# Reading a nanobody interface on a DUF4160 protein

A glutamate on one of the target's helices meets two binder side chains at once, a serine by hydrogen bond and an arginine by salt bridge. The target is a bacterial DUF4160 domain-containing protein, and the binder is a nanobody.

Target sequence: MPVVYRIGGLRVVIWPNDHRPAHVHVKGAEGEAVFNLNCPDGPPELRDSYGFKVPDVNRIEAALVELVPTLCAEWRTIHGDY

Starting nanobody: QVQLVESGGGLVQPGGSLRLSCAASGFSIRLQNMGWYRQAPGKQRELVARFGLIDDPEYADSVKGRFTISGDNAKNTVYLQMNSLKPEDTAVYYCNAEIYLLRNPDKEYNYWGQGTQVTVSS

Backbone model:
Amino acid sequence: MPVVYRIGGLRVVIWPNDHRPAHVHVKGAEGEAVFNLNCPDGPPELRDSYGFKVPDVNRIEAALVELVPTLCAEWRTIHGDY
Amino acid sequence: QVQLVESGGGLVQPGGSLRLSCAASGFSIRLQNMGWYRQAPGKQRELVARFGLIDDPEYADSVKGRFTISGDNAKNTVYLQMNSLKPEDTAVYYCNAEIYLLRNPDKEYNYWGQGTQVTVSS
């Protein structure tokens, strides 16, 4: 599992066998959410969510805003483009 | 450079209140787990309160209902509101950040401030 970052106890994952557009899976004990990154500048956009409460998804989204440049660079390292 | 600077300690009477602050630099408190620990003379450092992005704050049983941890992401500062203080709360209070770095997700780095003294006495 290619965890590329952690936000506290949450894992941020970029799958090597995935396709554009650039996105991340955010996994925690309570659930999982998928966000399109909208590289290079964001904003990240929720694509799907399971198990997380709505306020928690909003907090994850806000944290991802800060990480968009980093995650877009990691996506390019893995996949070559957005 | 990661830096944590505590302030707000002091001498207070039993039943009083203090608010501790921890100004963080070199990282975003939104992205990391933050906490307060304390150490009384002759005792091990113990967790007082901690919080992260989506988890409810965790508190030591001895402070539940009296202490509140919070954060201000815009000021990059973490607070500990301490109410109904008791002599048993006398300790040096330390701010802690548990930080994970890019491309090293299994290794956490713990950073500590220098601490601020809280003394509760008559």
């Amino acid at each position: 599992m290619p965890v590329v970052y952690r936000i506290g106890g949450l894992r941020v994952v970029i799958w090597p066998n995935d396709h554009r557009p650039a996105h991340v899976h955010v996994k925690g004990a309570e659930g999982e959410a998928v966000f399109n990154l909208n590289c290079p500048d964001g904003p990240p956009e929720l694509r799907d969510s399971y198990g997380f409460k709505v306020p928690d998804v909003n907090r994850i989204e806000a944290a991802l805003v800060e990480l968009v440049p980093t995650l877009c660079a990691e996506w390019r390292t893995i996949h070559g483009d957005y | 450079q990661v830096q944590l600077v505590e302030s707000g300690g002091g001498l207070v009477q039993p039943g009083g209140s203090l608010r501790l602050s921890c100004a963080a630099s070199g990282f975003s408190i939104r992205l990391q787990n933050m906490g307060w620990y304390r150490q009384a003379p002759g005792k091990q450092r113990e967790l007082v309160a901690r919080f992260g992005l989506i988890d409810d704050p965790e508190y030591a049983d001895s402070v539940k209902g009296r202490f509140t941890i919070s954060g201000d992401n815009a000021k990059n500062t973490v607070y500990l509101q301490m109410n109904s203080l008791k002599p048993e709360d006398t300790a040096v209070y330390y701010c802690n950040a548990e930080i994970y770095l890019l491309r090293n997700p299994d290794k956490e780095y713990n950073y500590w401030g220098q601490g601020t003294q809280v003394t509760v006495s008559s």

That glutamate is target E66. Numbering runs sequentially along each chain, without an antibody scheme. All structures and binding changes here come from computer prediction, not measurement. Each mutant is compared with the parent sequence, the best design so far.

## S28F + L102M

Q: Does S28F + L102M make the predicted association less stable?

A: Yes, the modelled association becomes less stable. In the parent, CDR1's S28 hydrogen-bonds to target E66, while CDR3's L102 rests against target Y5, T70 and E74. Phenylalanine has no hydroxyl to offer, and methionine is more flexible than leucine. The mutant has no reliable pose, and either substitution could be responsible.

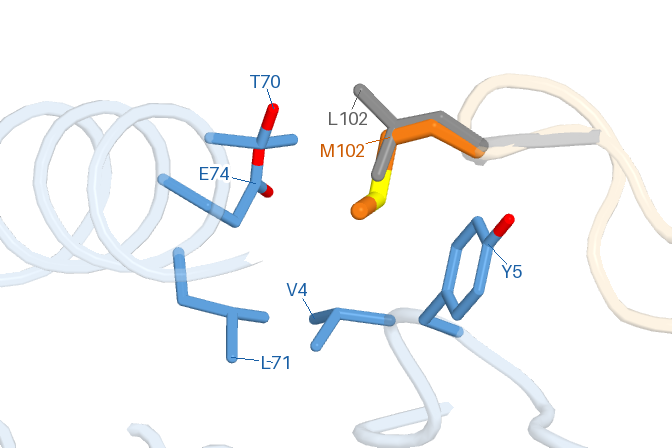
L102M near target Y5, T70 and E74, with the old side chain gray, the new one orange and target residues blue. Each close-up shows one of several predicted models, with close polar atoms joined by dashes; the description keeps to bonds found in a majority of the models.

## L53W

Q: Should we worry about what L53W does to predicted binding?

A: Yes, binding is predicted to worsen greatly. L53 in CDR2 nestles among target I7, R59, I60 and A63, a largely nonpolar patch. Tryptophan is hydrophobic too, but yields no dependable pose, so its double ring probably does not fit.

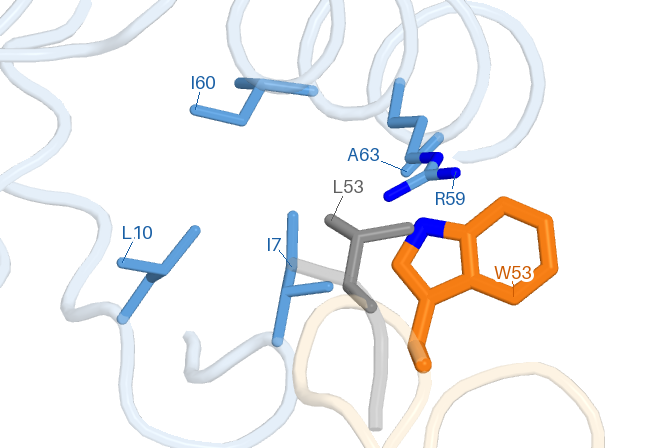
L53W among target I7, R59, I60 and A63.

## R30Y

Q: Is R30Y predicted to enhance affinity, reduce it or leave it alone?

A: It is predicted to reduce it. CDR1's R30 lies across target A62 and A63 and forms the salt bridge with target E66. Tyrosine could cover the alanines but has no positive charge, which may explain why its placement is uncertain.

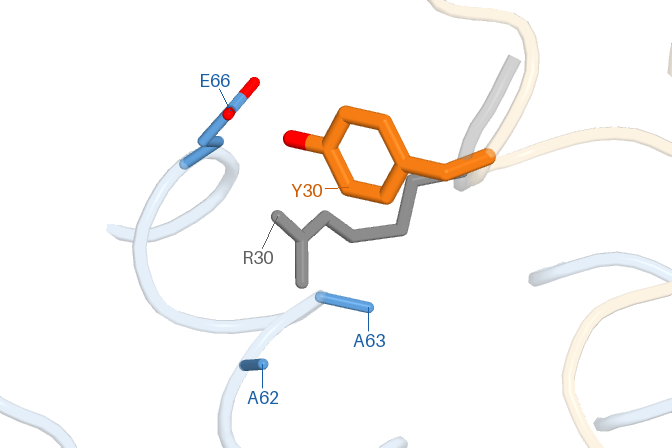
R30Y beside target A62, A63 and E66.

## R30E + N33Q

Q: Would R30E + N33Q strengthen the binder's modelled grip?

A: No, the modelled grip is much weaker, with no trustworthy pose. R30E puts a negative charge where arginine paired with target E66, and N33Q lengthens a CDR1 side chain lying against target G8. Repulsion is plausible, though neither substitution is tested alone.

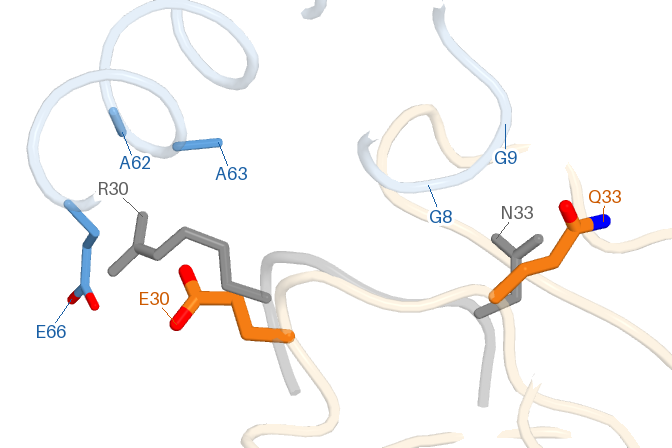
R30E + N33Q with target G8, A62, A63 and E66.

## N33D + D55E + N104D

Q: Would you expect N33D + D55E + N104D to loosen the binder's hold?

A: No, the predicted hold tightens, and this becomes the parent sequence. CDR2's D55 sits near the like charge of target E30, whereas E55 has no persistent target contact, perhaps easing repulsion. D33 only grazes target G8, and binder L31 loses its backbone hydrogen bond to that glycine. CDR3 position 104 has no lasting contact either way. The credit cannot be divided.

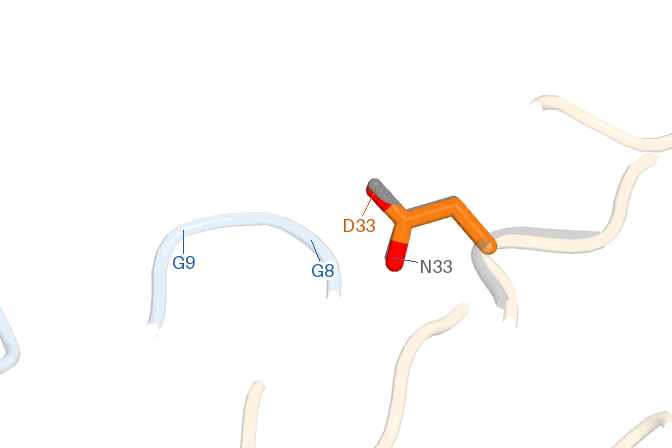
N33D beside target G8 and G9.

## R30H + L102I + R103Y

Q: Does R30H + L102I + R103Y retain, exceed or fall short of the parent's predicted binding?

A: It falls far short in the prediction, which settles on no clear pose. R30 and CDR3's R103 form salt bridges with target E66 and E74 respectively, and neither tyrosine nor mostly neutral histidine is a likely stand-in. Isoleucine also moves the branch point of the side chain touching target T70 and E74.

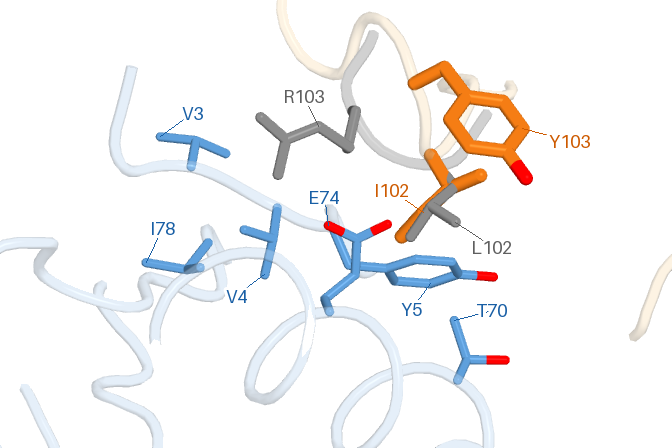
L102I + R103Y near target V4, T70 and E74.

## Q32H

Q: Does Q32H destabilise the modelled complex?

A: No, the modelled complex becomes more stable, and H32 is carried forward. Glutamine and histidine at this CDR1 position both just brush target Y5, so the contacts do not explain the gain.

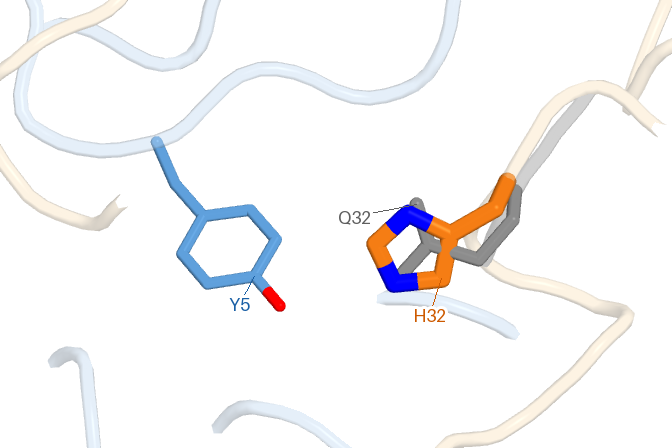
Q32H beside target Y5.

## L53I + Y100F

Q: Is L53I + Y100F cause for concern about predicted binding?

A: Yes, predicted binding is much worse. I53 keeps target I7 and R59 and picks up L10, but loses I60 and A63. In CDR3, F100 still leans on target R6 but lacks tyrosine's hydrogen bond to it. Binder R30 stops packing against target E66. New hydrogen bonds from binder R30 and L31 to the backbone of target A62 and G8 apparently do not compensate. Either conservative substitution may be costly.

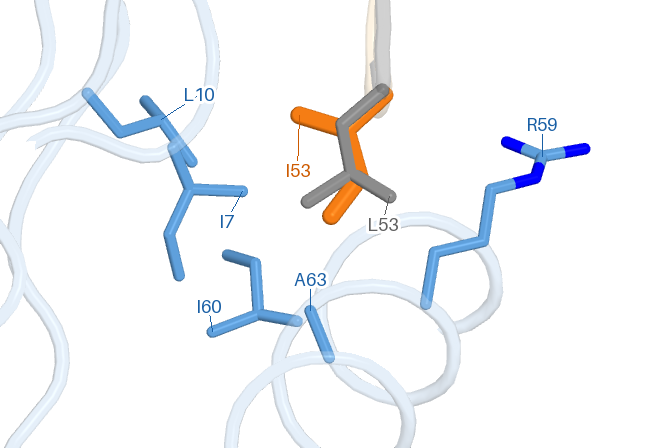
L53I among target I7, L10, R59, I60 and A63.

## D33E + Y100F + P105S

Q: How would you categorise the predicted effect of D33E + Y100F + P105S on affinity?

A: As strongly affinity-reducing in the model, with no secure pose. CDR3's P105 touches target V3 and R6 and hydrogen-bonds to R6 through its backbone. Serine may let that loop slacken, while Y100F removes another hydrogen bond to target R6. D33E lengthens a residue that scarcely reaches target G8.

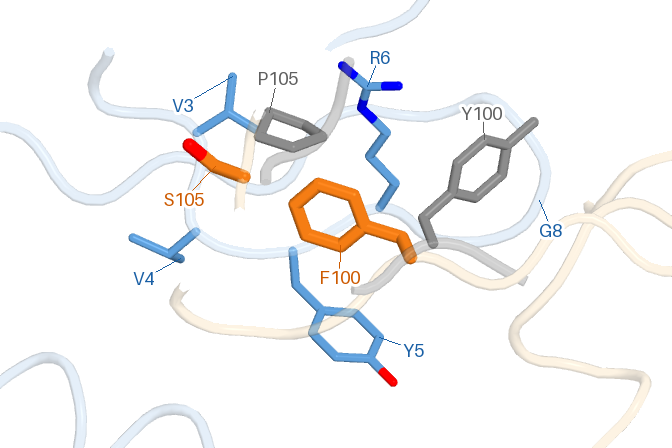
Y100F + P105S near target V3, R6 and G8.

## R30W + L102F + R103K

Q: Would R30W + L102F + R103K give a firmer predicted grip?

A: No, the predicted grip weakens sharply and the pose is unresolved. Tryptophan cannot form R30's salt bridge with target E66, and phenylalanine may crowd L102's place against target Y5, T70 and E74. Lysine keeps the charge facing target E74, but this combination cannot tell us whether it suffices.

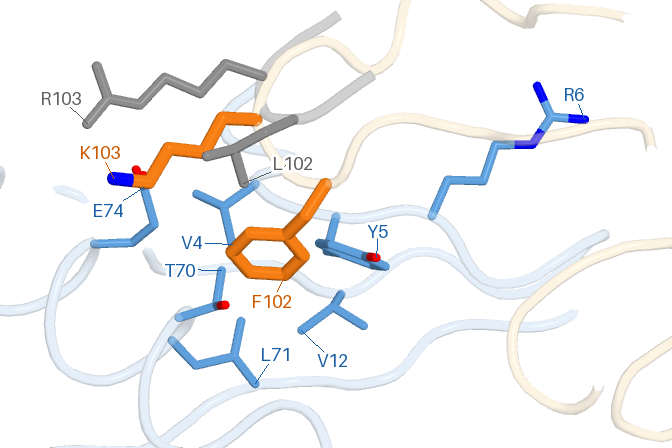
L102F + R103K near target Y5, T70 and E74, with the mutant laid onto the earlier design's pose.

## R30W + L31V + I54R

Q: Would you expect a looser hold from R30W + L31V + I54R?

A: Yes, the computed hold is far looser, without a convincing pose. Besides removing R30's charge, this shortens CDR1's L31, which reaches target A63 and L67. It also puts arginine where CDR2's I54 meets target L10, F52, D56, R59 and I60. Arginine might pair with target D56, but probably suits the nonpolar neighbours poorly.

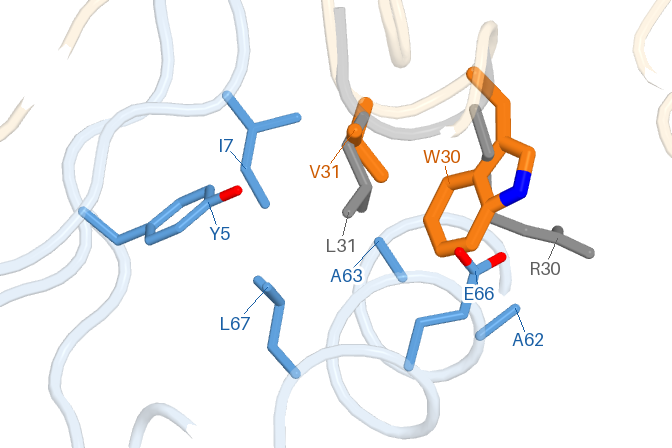
R30W + L31V near target A63, E66 and L67, with the mutant laid onto the earlier design's pose.

## L31F + R103Y

Q: Does L31F + R103Y match, beat or trail the parent in predicted binding?

A: It trails far behind in the prediction, and cannot be placed with confidence. Phenylalanine adds bulk where L31 meets target A63 and L67, and tyrosine gives up the charge that pairs with target E74. Either could account for the drop.

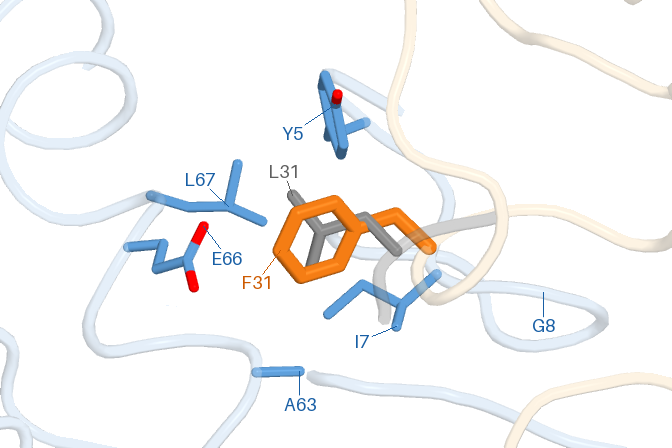
L31F near target A63 and L67.

## L31K + L53W + R103A

Q: Does L31K + L53W + R103A lower the stability of the predicted complex?

A: Yes, predicted stability falls steeply, and no firm pose emerges. L53W already carries a heavy penalty alone, so we learn little about its companions. Lysine brings charge to the nonpolar target A63 and L67, and alanine cannot bridge to target E74.

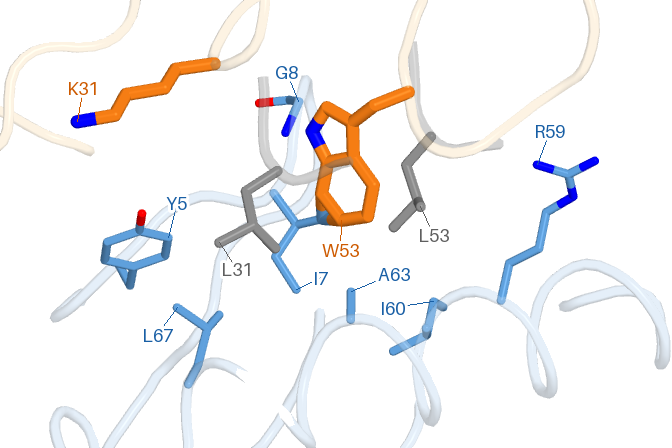
L53W + L31K near target I7, I60, A63 and L67.

## S28Y + Y100K + R103G

Q: Should S28Y + Y100K + R103G worry us?

A: Yes, binding is predicted to deteriorate badly, and the pose is in doubt. A bulky ring replaces the serine bonded to target E66, lysine brings a like charge toward target R6, and glycine removes the side chain paired with target E74. All three are plausible causes.

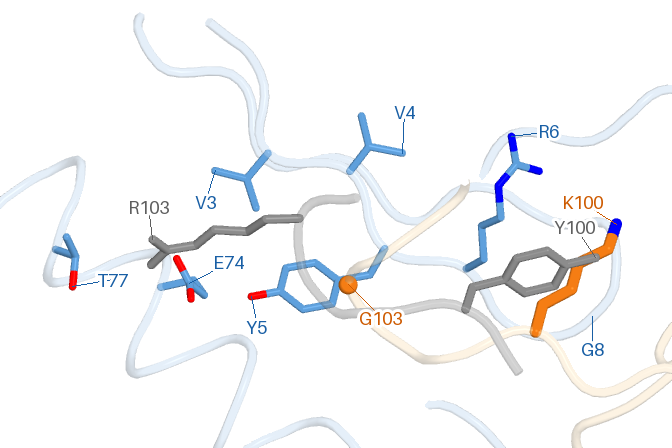
R103G + Y100K near target R6 and E74.

## D33N + L53G + E55R

Q: Is D33N + L53G + E55R affinity-enhancing, affinity-reducing or neutral in the model?

A: Markedly affinity-reducing in the model, with no settled pose. Glycine would leave a gap where L53 meets target I7, R59, I60 and A63. The other substitutions restore the starting asparagine near target G8 and reverse a charge with no regular target partner, and their share is unknown.

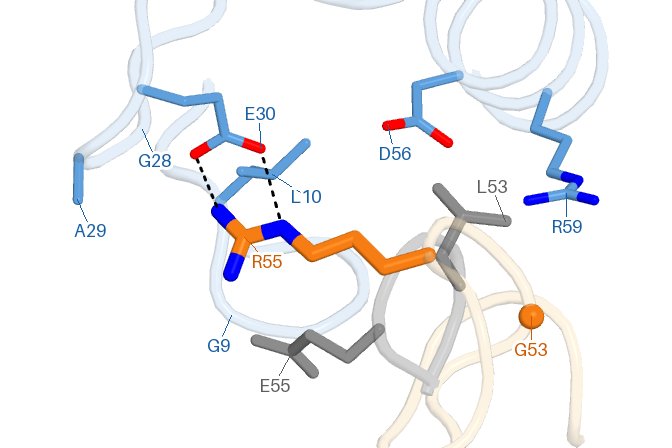
L53G + E55R near target L10, E30, D56 and R59.

## Y100E

Q: Would Y100E strengthen the modelled grip?

A: No, the modelled grip weakens greatly. Y100 both packs against target R6 and hydrogen-bonds to it. Glutamate looks like a natural partner for arginine, yet gives no credible pose. Opposite charge seems unable to replace tyrosine's ring and hydroxyl.

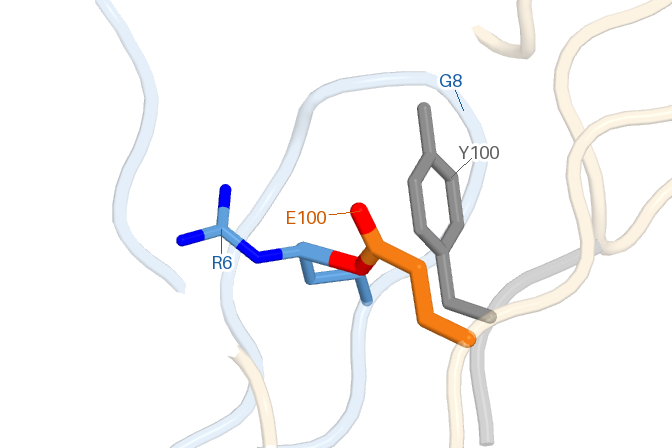
Y100E beside target R6 and G8.

## D106E + K107R

Q: Would you expect D106E + K107R to slacken the hold?

A: No, the computed hold tightens, and this is the new parent sequence. Both CDR3 substitutions preserve charge, and neither position touches the target consistently before or after. The contacts leave this gain unexplained.

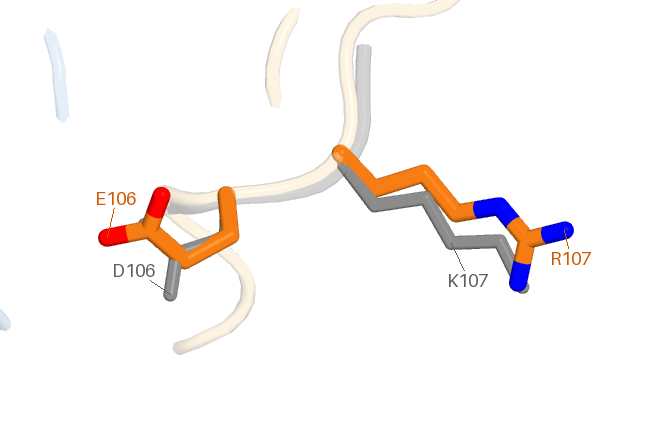
D106E + K107R, with no target residue near enough to draw.

## L53F + Y100T

Q: Does L53F + Y100T keep, surpass or fall below the parent's predicted binding?

A: It falls far below in the prediction, with no reliable placement. Phenylalanine may fit the patch around target I7 and A63 poorly, as tryptophan seems to. Threonine is probably too short to reproduce Y100's contacts with target R6 and G8.

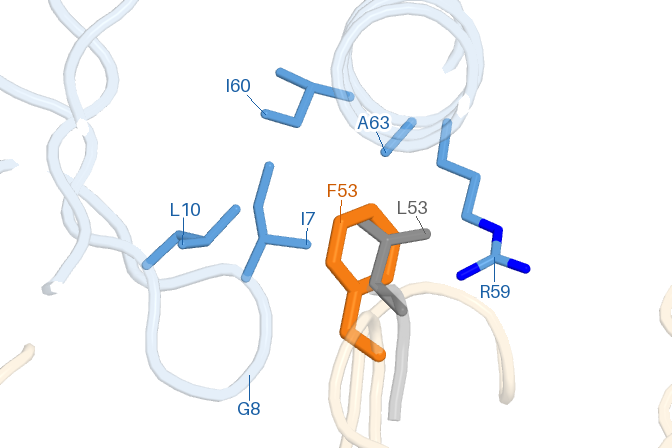
L53F among target I7, R59, I60 and A63.

## L101G + E108A + N110H

Q: Does L101G + E108A + N110H make the predicted association less stable?

A: No, the predicted association becomes much more stable, and all three substitutions are kept. None of these CDR3 positions has a sustained target contact before or after, and binder L102 even loses touch with target T70. A change in the loop's preferred shape is possible, but the contacts offer no explanation.

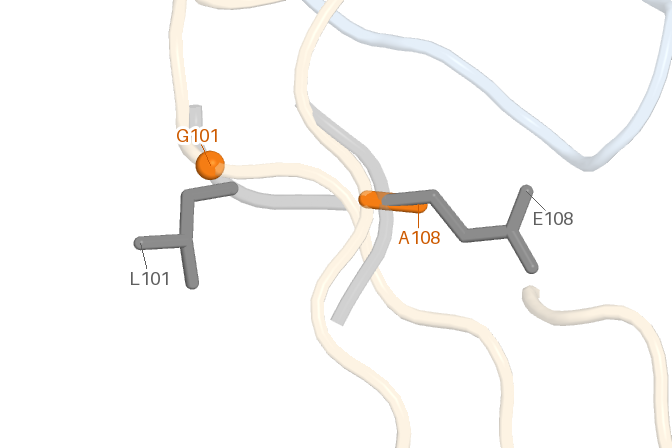
L101G + E108A, with no target residue within drawing range.

## What this target wants

The best design carries Q32H + N33D + D55E + L101G + N104D + D106E + K107R + E108A + N110H. Its modelled interface is confident, and its predicted binding far exceeds the start's.

Final nanobody: QVQLVESGGGLVQPGGSLRLSCAASGFSIRLHDMGWYRQAPGKQRELVARFGLIEDPEYADSVKGRFTISGDNAKNTVYLQMNSLKPEDTAVYYCNAEIYGLRDPERAYHYWGQGTQVTVSS

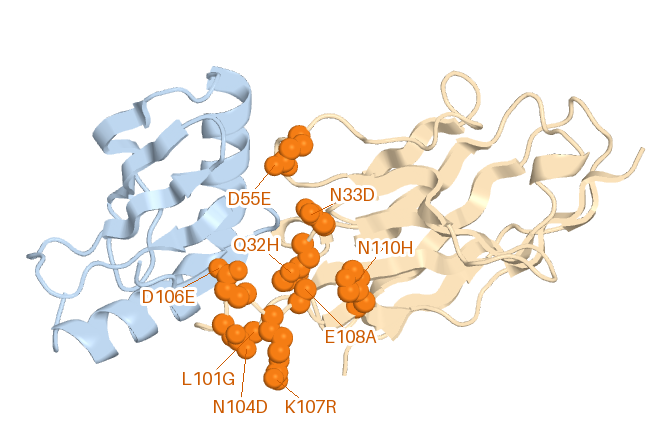
The whole final complex, with the target pale blue, the binder pale orange and side chains that differ from the start as orange spheres.

The predictions favor keeping the core contacts and varying the loop residues around them. The firmest evidence, from single substitutions, supports binder R30 against target E66, L53 against target I7, R59, I60 and A63, and Y100 against target R6. These appear to need, respectively, a long positive side chain, leucine's particular shape, and a ring bearing a hydroxyl.

Evidence from combinations is less direct. It favors a small hydrogen-bonding S28 at target E66, aliphatic L31 at target A63 and L67, and aliphatic I54 at target L10 and F52. In CDR3 it favors L102 and positively charged R103 at target E74, and P105 at target V3 and R6. The final model also shows binder E106 forming a salt bridge with target R11, a contact not established when that substitution first enters.

The predictions argue against removing the arginines that face the target's glutamates, putting rings or charges in place of the aliphatic contacts, and assuming that a conservative substitution at the interface is harmless.